Substitutions in an antibody against a Heliorestis convoluta nucleotidyltransferase domain

The antibody covered a helix of its target, a nucleotidyltransferase domain-containing protein from Heliorestis convoluta, together with the adjoining loop and strand. This surface mixed hydrophobic side chains with many acidic ones. All structures and binding effects described here were predicted by computation, and none was measured in a laboratory.

Target sequence: MLPYEKDINKIRSQLIEKFNPIDIILFGSCAKKRVRRGSDIDLCIIISTKNKRETTMEMYLAIESDIDIDFVLFTPDEWLTYKEDLTTFAGLIHRTGVSILDRYSEI

Starting antibody variable domains: VH: QVQLQQPGAELVKPGASVKLSCKASGYISTSDLFHWVKQRPGRGLEWIGRIRFESGFTKYNEKFKSKATLTVDKPSSTAYMQLSSLTSEDSAVYYCARAIVSGGKLSHYWGQGTTLTVSS VL: QAVVTQESALTTSPGETVTLTCRSSTGAVADKMFANWVQEKPDHLFTGLIGGTSNRTPGVPARFSGSLIGDKAALTITGAQTEDEAIYFCALLYKRHLVFGGGTKLTVL

Here is the predicted structure of the unmutated complex.
Amino acid sequence: MLPYEKDINKIRSQLIEKFNPIDIILFGSCAKKRVRRGSDIDLCIIISTKNKRETTMEMYLAIESDIDIDFVLFTPDEWLTYKEDLTTFAGLIHRTGVSILDRYSEI
Amino acid sequence: QVQLQQPGAELVKPGASVKLSCKASGYISTSDLFHWVKQRPGRGLEWIGRIRFESGFTKYNEKFKSKATLTVDKPSSTAYMQLSSLTSEDSAVYYCARAIVSGGKLSHYWGQGTTLTVSS
Amino acid sequence: QAVVTQESALTTSPGETVTLTCRSSTGAVADKMFANWVQEKPDHLFTGLIGGTSNRTPGVPARFSGSLIGDKAALTITGAQTEDEAIYFCALLYKRHLVFGGGTKLTVL
């Protein structure tokens, strides 16, 4: 069973409906399947926006979840620029995360 | 005009429960959040929790999770907070605050507070 | 548990610029903490000033502005007025939990 499977899919559905992101990438402890009690859900959101801080605020306020979420946003240009750079956070997420835009399920 | 109406005072006995109201004027959007805040003299402000008015979805400060219950009544445009098992530590002024997000901008509006006295 | 720290008191004069600060015990105030500022005047009159770090609530005078300065959130009053004498609270968002500072008493002499 995937960690927080029902919660993550509910969050995914809300993100798609309310924000229409280009991609949603699960990373951190949930992606590694090493979830502890009190672990956050770490999500990287690839999204077109003129202001990442305002969009991040809107996500924290709009997304309903019993589990705490840590949102990290990149624009498509930022993602393309940094995702292959192993020294950046984007590079780490690209290497260790899993896209859940389609669905969070066992593959 | 964004206005929040709260009763001015409530007097209750220890061990009882009380339900504090916060009536909003005007249009309430699907994104509106109602926060509840406790103020004791000389102790500053403590966040109790929030509720999304449209869905009833809540988040609580862990300190208040067993003390407070937040609800909404859509027909009357009223948010409620019930406080249970009252003690003298619950004597305080309780505010509701309405957070509105429009176009990526956050505005917030405060009620005038309800003074709760738990007499022992 | 995070602690939010503000100056306990500040004094200014009419026409002066004054800056109130808001510090997080967890480190620098991050963009994701979306500082909120509220003004308390006598008889528990609370007025929301700033949300989302820099968003002035409609109706709030333009002399109030919010920002991040260094590792802190800041409320700046440009051209303070005597009616600005009040207690100012900040609140920082830690994901989805708000934590208030202890408040700053601003005196305008």

Numbering runs sequentially along each chain and follows no antibody convention. Antibody residues are marked heavy or light, and unmarked residues belong to the target.

At the start, heavy Leu33, heavy Leu106 and light Phe34 lay against the helix, among Met57, Tyr60 and Leu61. Heavy Arg52 paired with Glu64, heavy Lys105 with Glu54, and light Lys32 with Asp70, while heavy Lys59 and light Arg96 shared Asp68. Each candidate was made from the best design so far, called the parent, and compared with it.

The first candidate carried light His97Arg, in CDR-L3, and came out ahead in the prediction. Neither side chain held a steady contact with the target, although nearby light Lys95 began to rest against Asp68. Added positive charge may have suited this acidic neighborhood, but the contacts offered no direct explanation. The substitution was carried forward.

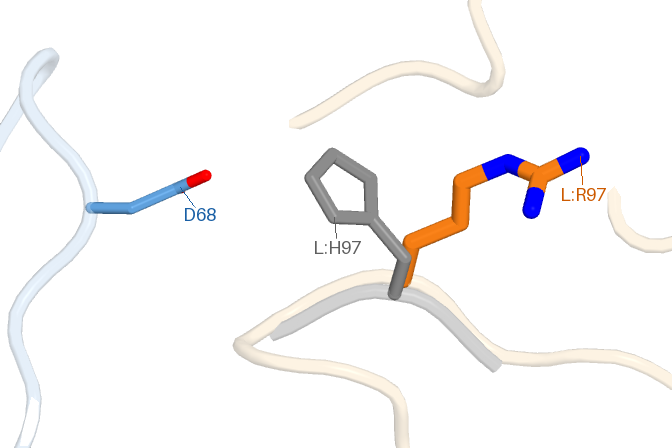
Light His97Arg near Asp68, with the old side chain gray, the new one orange and the target blue, as in all the close-ups. Each close-up shows one of several predicted models, with close polar atoms joined by dashes; only those that persist from model to model count as bonds in the text.

Heavy Arg52Ser and heavy Lys105His together greatly reduced predicted binding. The arginine, in CDR-H2, had formed a salt bridge with Glu64 and hydrogen bonds to the backbone of Leu61 and Ala62. Serine offered only a hydrogen bond to Glu64. In CDR-H3, histidine gave up the lysine's salt bridge with Glu54 and merely grazed Met57. This candidate could not separate the costs of the two substitutions.

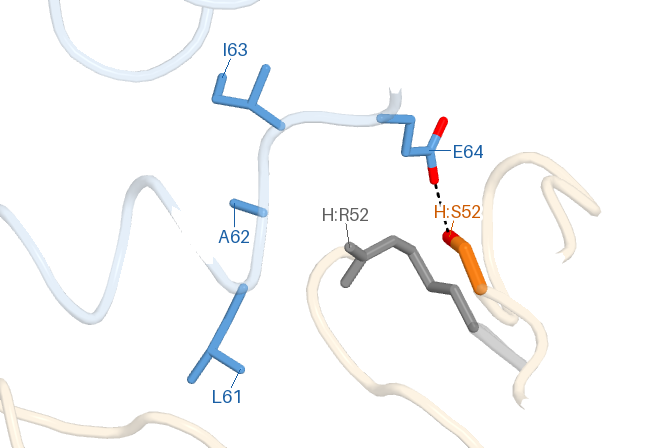
Heavy Arg52Ser with Leu61, Ala62, Ile63 and Glu64.

A candidate combining heavy Leu33Tyr with heavy Gly103Asp fell far behind in the prediction. Tyrosine lay against Leu61 as leucine had, and the aspartate's backbone gained a hydrogen bond to Glu54. However, heavy Arg52 lost its bond to the Leu61 backbone, and heavy Gly104 its bond to Glu58. The larger ring may have displaced its neighbors, or the new negative charge may have been unwelcome near the glutamates.

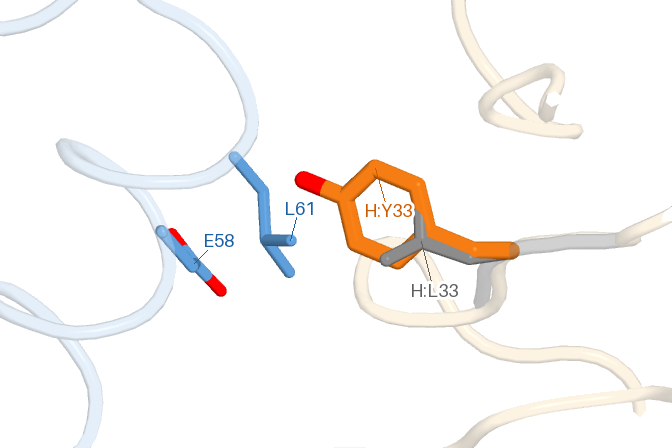
Heavy Leu33Tyr with Glu58 and Leu61, the old antibody laid onto the new pose.

With heavy Arg52His alone, the antibody was much less likely to bind, by the model. No reliable pose emerged, so the histidine's contacts could not be read. Being shorter and mostly uncharged, it presumably could not both pair with Glu64 and reach the backbone at the end of the helix.

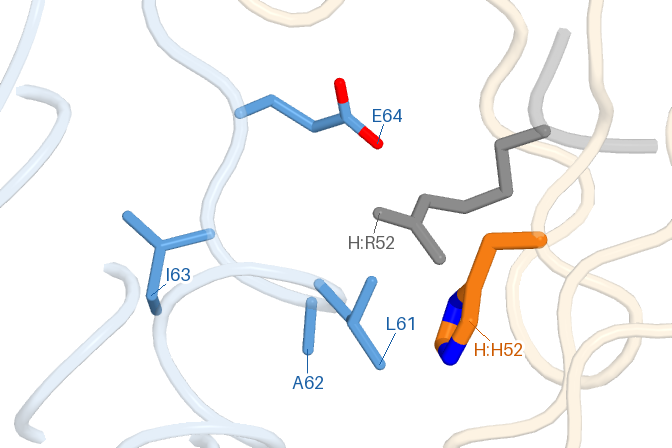
Heavy Arg52His with Leu61, Ala62, Ile63 and Glu64.

Heavy Ser55His, paired with light Gly52Trp, was predicted to destabilize the complex severely. Histidine lost the serine's hydrogen bond to Glu64. In CDR-L2, where glycine had only brushed Met57, tryptophan spread across Arg53, Glu54 and Met57. Meanwhile heavy Leu33 left Leu61 and heavy Gly104 lost its bond to Glu58, suggesting that the added bulk may have shifted the interface.

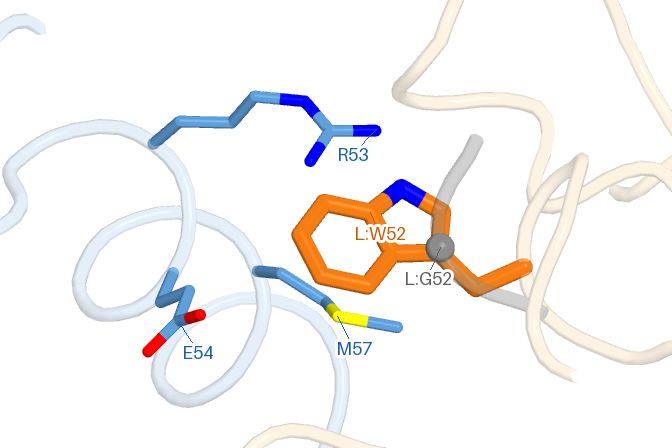
Light Gly52Trp with Arg53, Glu54 and Met57.

The next candidate carried heavy Leu33Val and heavy Ser55Ala, and its predicted binding was sharply reduced. Valine no longer reached Leu61, and alanine lacked the hydroxyl that had bonded to Glu64. Heavy Val101 and light Phe34 picked up Leu61, and heavy Arg50 paired with Glu64, but these replacements evidently did not compensate. Either shortened side chain could have been responsible.

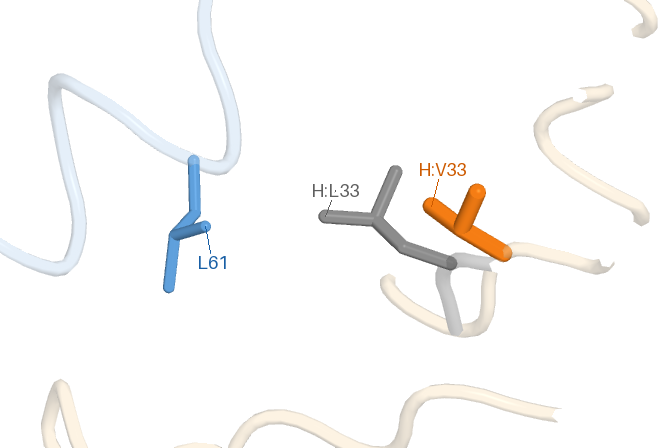
Heavy Leu33Val with Leu61.

Light Leu93Met, in CDR-L3, improved predicted binding. Leucine had made no lasting contact, whereas methionine settled against Tyr60. Its longer, unbranched side chain probably reached the hydrophobic face of the helix more easily. Light Arg96 also exchanged its salt bridge with Asp68 for a hydrogen bond to the Ile63 backbone. This candidate became the parent.

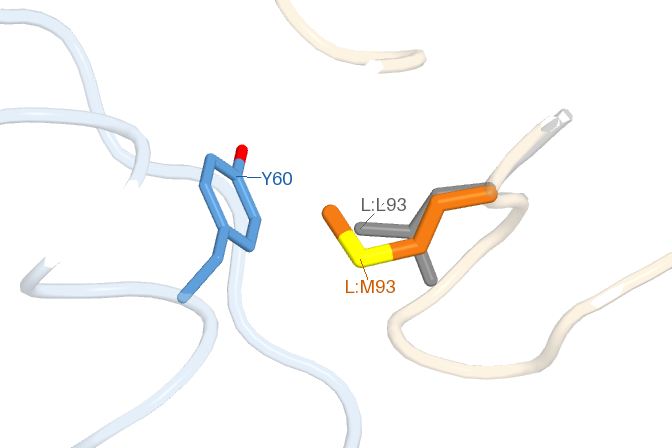
Light Leu93Met with Tyr60.

Heavy Arg52Leu came out far behind in the prediction. The model could not place this antibody with confidence. Leucine has neither a charge for Glu64 nor a side-chain hydrogen bond donor for the Ala62 backbone, so hydrophobic bulk appeared to be a poor replacement for the arginine's polar tip.

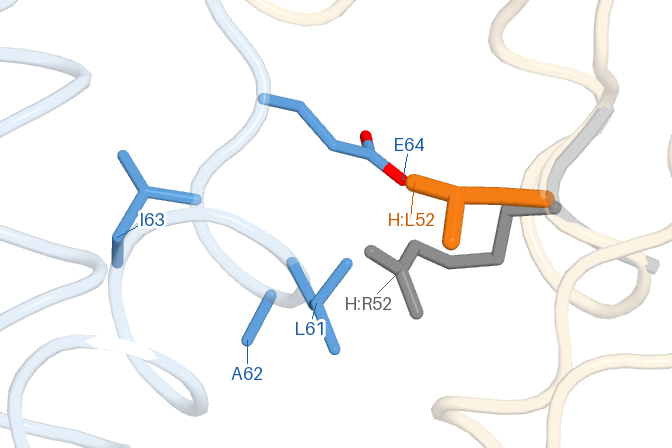
Heavy Arg52Leu with Leu61, Ala62, Ile63 and Glu64, the variant laid onto the earlier design's pose.

Heavy Gly104Arg and light Gly52Phe made the antibody far less likely to bind, by the model. Arginine replaced the glycine's backbone hydrogen bond to Glu58 with a salt bridge, and phenylalanine covered Met57 and Leu61. Yet heavy Lys105 lost Glu54, and heavy Leu106 lost Met57. Large side chains at one or both glycine positions may have pushed CDR-H3 out of place.

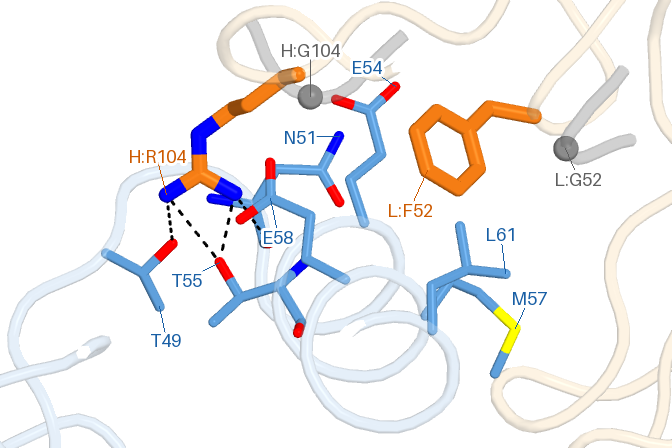
Heavy Gly104Arg and light Gly52Phe with Thr49, Asn51, Glu54, Thr55, Met57, Glu58 and Leu61.

Predicted binding was reduced by heavy Leu106His together with light Ser54Ala. Leucine had lain against both Met57 and Leu61, but the more polar histidine kept only Met57. Light position 54 made marginal contact with Arg53 before and after, and light Asp31 gained a salt bridge to that residue. Poorer hydrophobic packing was a plausible cause, though it was not tested separately.

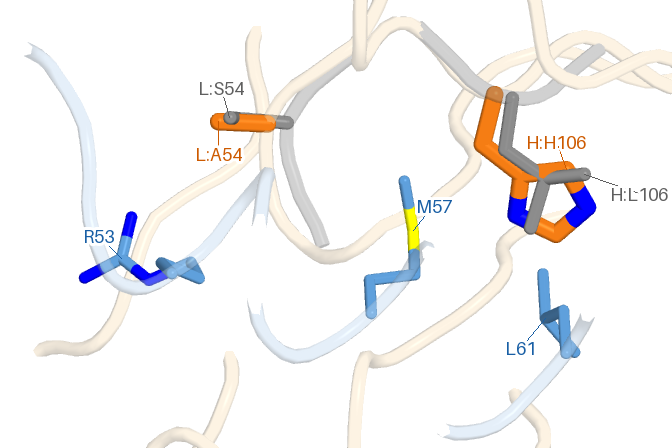
Heavy Leu106His and light Ser54Ala with Arg53, Met57 and Leu61.

Heavy Arg52Ser, now on its own, was predicted to destabilize the complex. The salt bridge with Glu64 and the bond to the Ala62 backbone disappeared, leaving serine in only glancing contact with Glu64. Like the histidine and leucine substitutions, this suggested that the position needed arginine's combination of length, charge and hydrogen bonding.

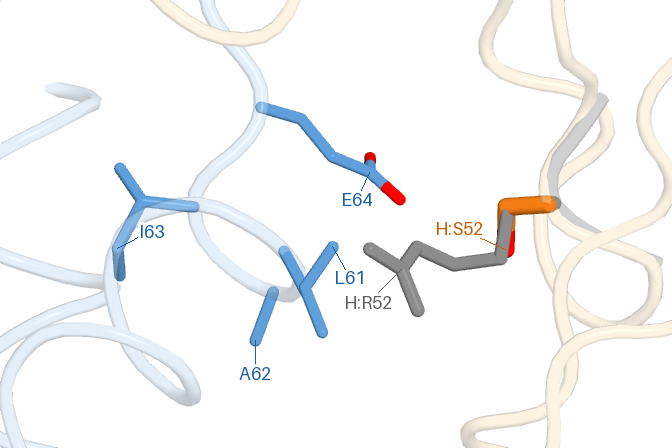
Heavy Arg52Ser with Leu61, Ala62, Ile63 and Glu64.

A candidate with light Thr57Asn and light Arg96Gln came out ahead in the prediction. Light position 57 had no steady contact in either form. At light position 96, arginine had bonded to the backbone of Ile63 and Ser65, while glutamine bonded to that of Tyr60 and Ile63 and still rested on Tyr60. The backbones of light Ala30 and light Met33 gained bonds to Arg53, although light Met93 and light Lys32 left Tyr60. The shorter amide may have fitted the helix end better, but its contribution was not isolated. Both substitutions passed into the new parent.

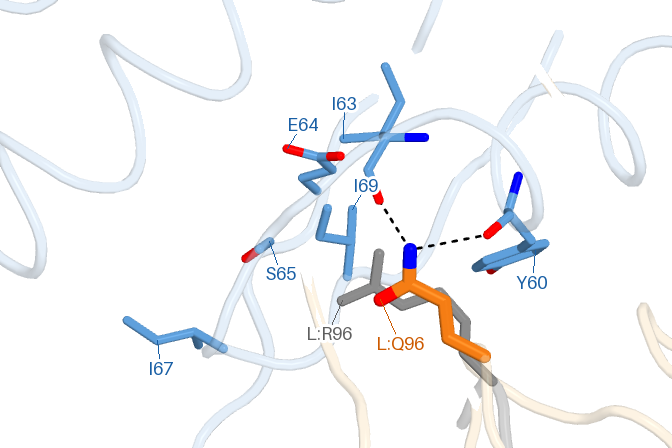
Light Arg96Gln with Tyr60, Ile63, Glu64, Ser65, Ile67 and Ile69.

Heavy Ala99Arg with light Gln96Ser greatly reduced predicted binding. Serine kept neither the glutamine's backbone bonds nor its packing on Tyr60, probably because it was too short. The new arginine found no stable partner on the target, and heavy Leu33 and heavy Lys105 lost their holds on Leu61 and Glu54. Crowding at the base of CDR-H3 may therefore have contributed too.

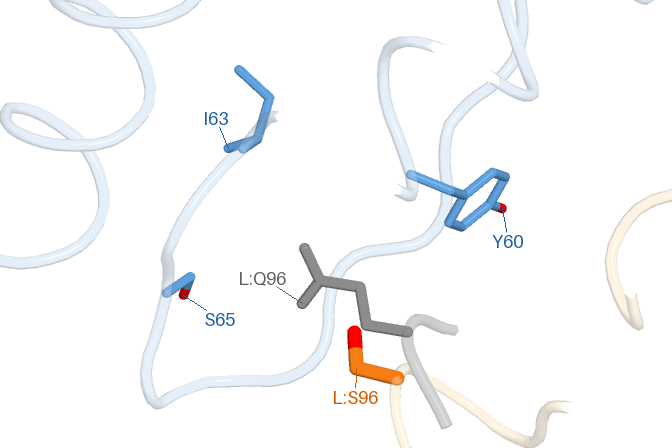
Light Gln96Ser with Tyr60, Ile63 and Ser65.

Light Arg97Lys left predicted binding essentially unchanged. In the current parent the arginine formed a salt bridge with Asp68, whereas lysine made no persistent contact. That bridge thus seemed dispensable, and a positive charge in the vicinity may have been enough. The parent kept its arginine.

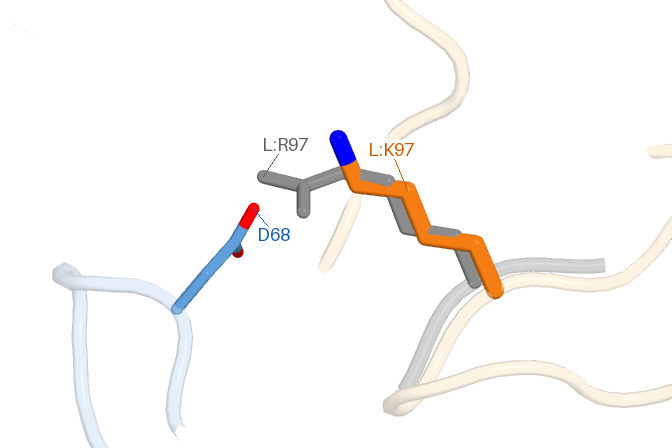
Light Arg97Lys with Asp68.

Light Gln96Lys, combined with light Arg97His, came out behind in the prediction. Lysine retained the bond to the Ile63 backbone but lost the glutamine's contacts with Tyr60. Histidine did not pair with Asp68, and heavy Lys59 lost that partner as well. The result agreed with the earlier preference for arginine over histidine at light position 97, although either substitution could have contributed.

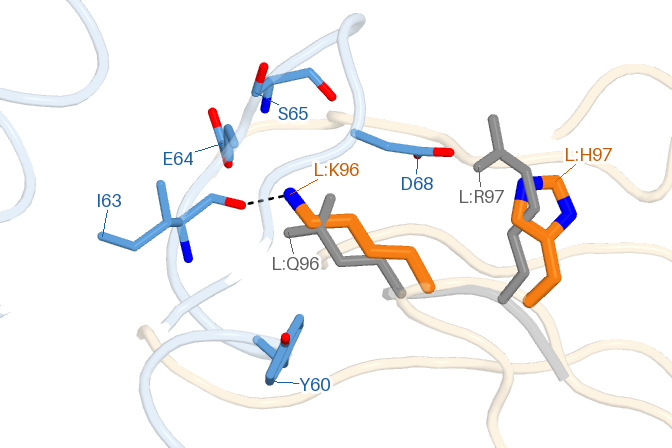
Light Gln96Lys and light Arg97His with Tyr60, Ile63, Glu64, Ser65 and Asp68.

After heavy Lys105Asp, the antibody was about as likely to bind, by the model. The salt bridge with Glu54 gave way to neighboring negative charges, while the backbone of light Val29 gained a bond to Arg53. The contacts did not clearly explain this tolerance; perhaps water screened the charges and the original pair had contributed little. The substitution was not adopted.

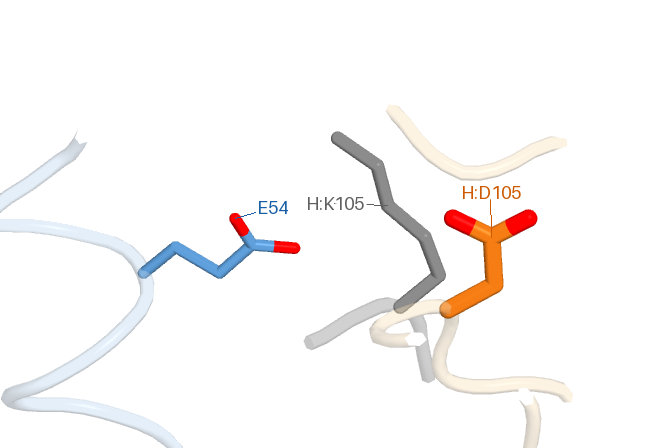
Heavy Lys105Asp with Glu54.

Heavy Arg50Tyr also left predicted binding about the same. This CDR-H2 arginine had only skimmed Tyr60 and Leu61, and tyrosine made no steady contact. Heavy Leu33 and heavy Leu106 both came away from Leu61, and the contacts did not reveal why that cost so little. The parent was retained.

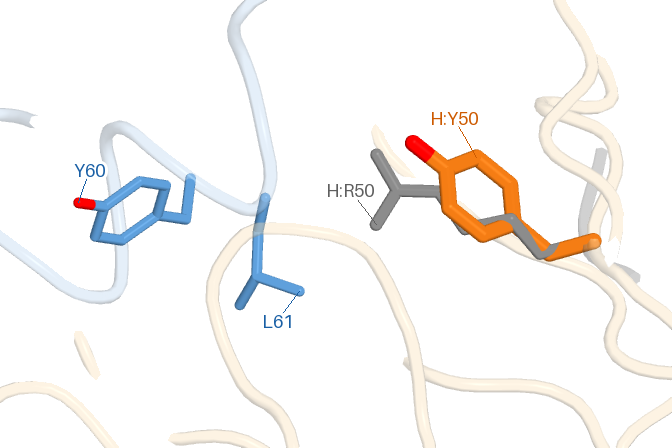
Heavy Arg50Tyr with Tyr60 and Leu61.

The best design overall carried light His97Arg, Leu93Met, Thr57Asn and Arg96Gln, with the heavy chain unaltered. It came out far ahead of the starting antibody in the prediction, and its interface was modelled with confidence. In that model, light Met93 lay against Leu61.

Final antibody variable domains: VH: QVQLQQPGAELVKPGASVKLSCKASGYISTSDLFHWVKQRPGRGLEWIGRIRFESGFTKYNEKFKSKATLTVDKPSSTAYMQLSSLTSEDSAVYYCARAIVSGGKLSHYWGQGTTLTVSS VL: QAVVTQESALTTSPGETVTLTCRSSTGAVADKMFANWVQEKPDHLFTGLIGGTSNRNPGVPARFSGSLIGDKAALTITGAQTEDEAIYFCALMYKQRLVFGGGTKLTVL

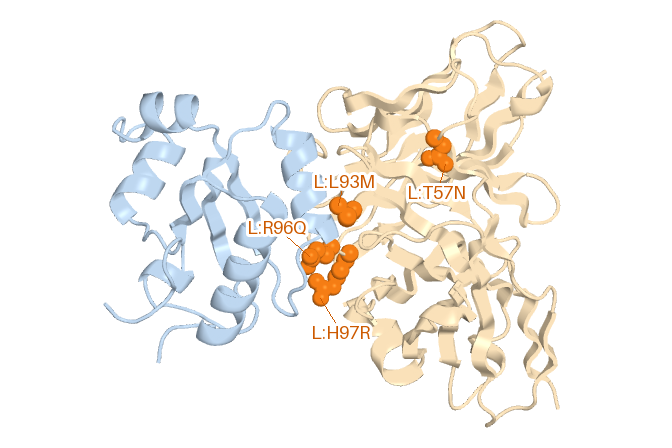
The whole final complex, with the target pale blue, the antibody pale orange and side chains that differ from the start as orange spheres.

For this target, the predictions most clearly favored arginine at heavy position 52, pairing with Glu64 and bonding to the backbone at the helix end. They also favored methionine at light position 93, beside Tyr60 and Leu61, and a positive side chain at light position 97, near Asp68. Evidence from paired substitutions pointed to glutamine at light position 96 for backbone hydrogen bonds, serine at heavy position 55 for Glu64, and leucines at heavy positions 33 and 106 for the hydrophobic face. Light Lys32, light Lys95 and heavy Lys59 paired with aspartates in the final model, but their importance went untested.

The predictions argued against replacing heavy Arg52 and, less directly, against putting large or charged side chains in place of light Gly52, heavy Gly103 or heavy Gly104. Heavy positions 50 and 105 tolerated the single substitutions tried. Overall, the model favored hydrophobic side chains of moderate size on the helix and well-placed polar groups at its end, and gave no reliable reward for simply adding bulk or salt bridges.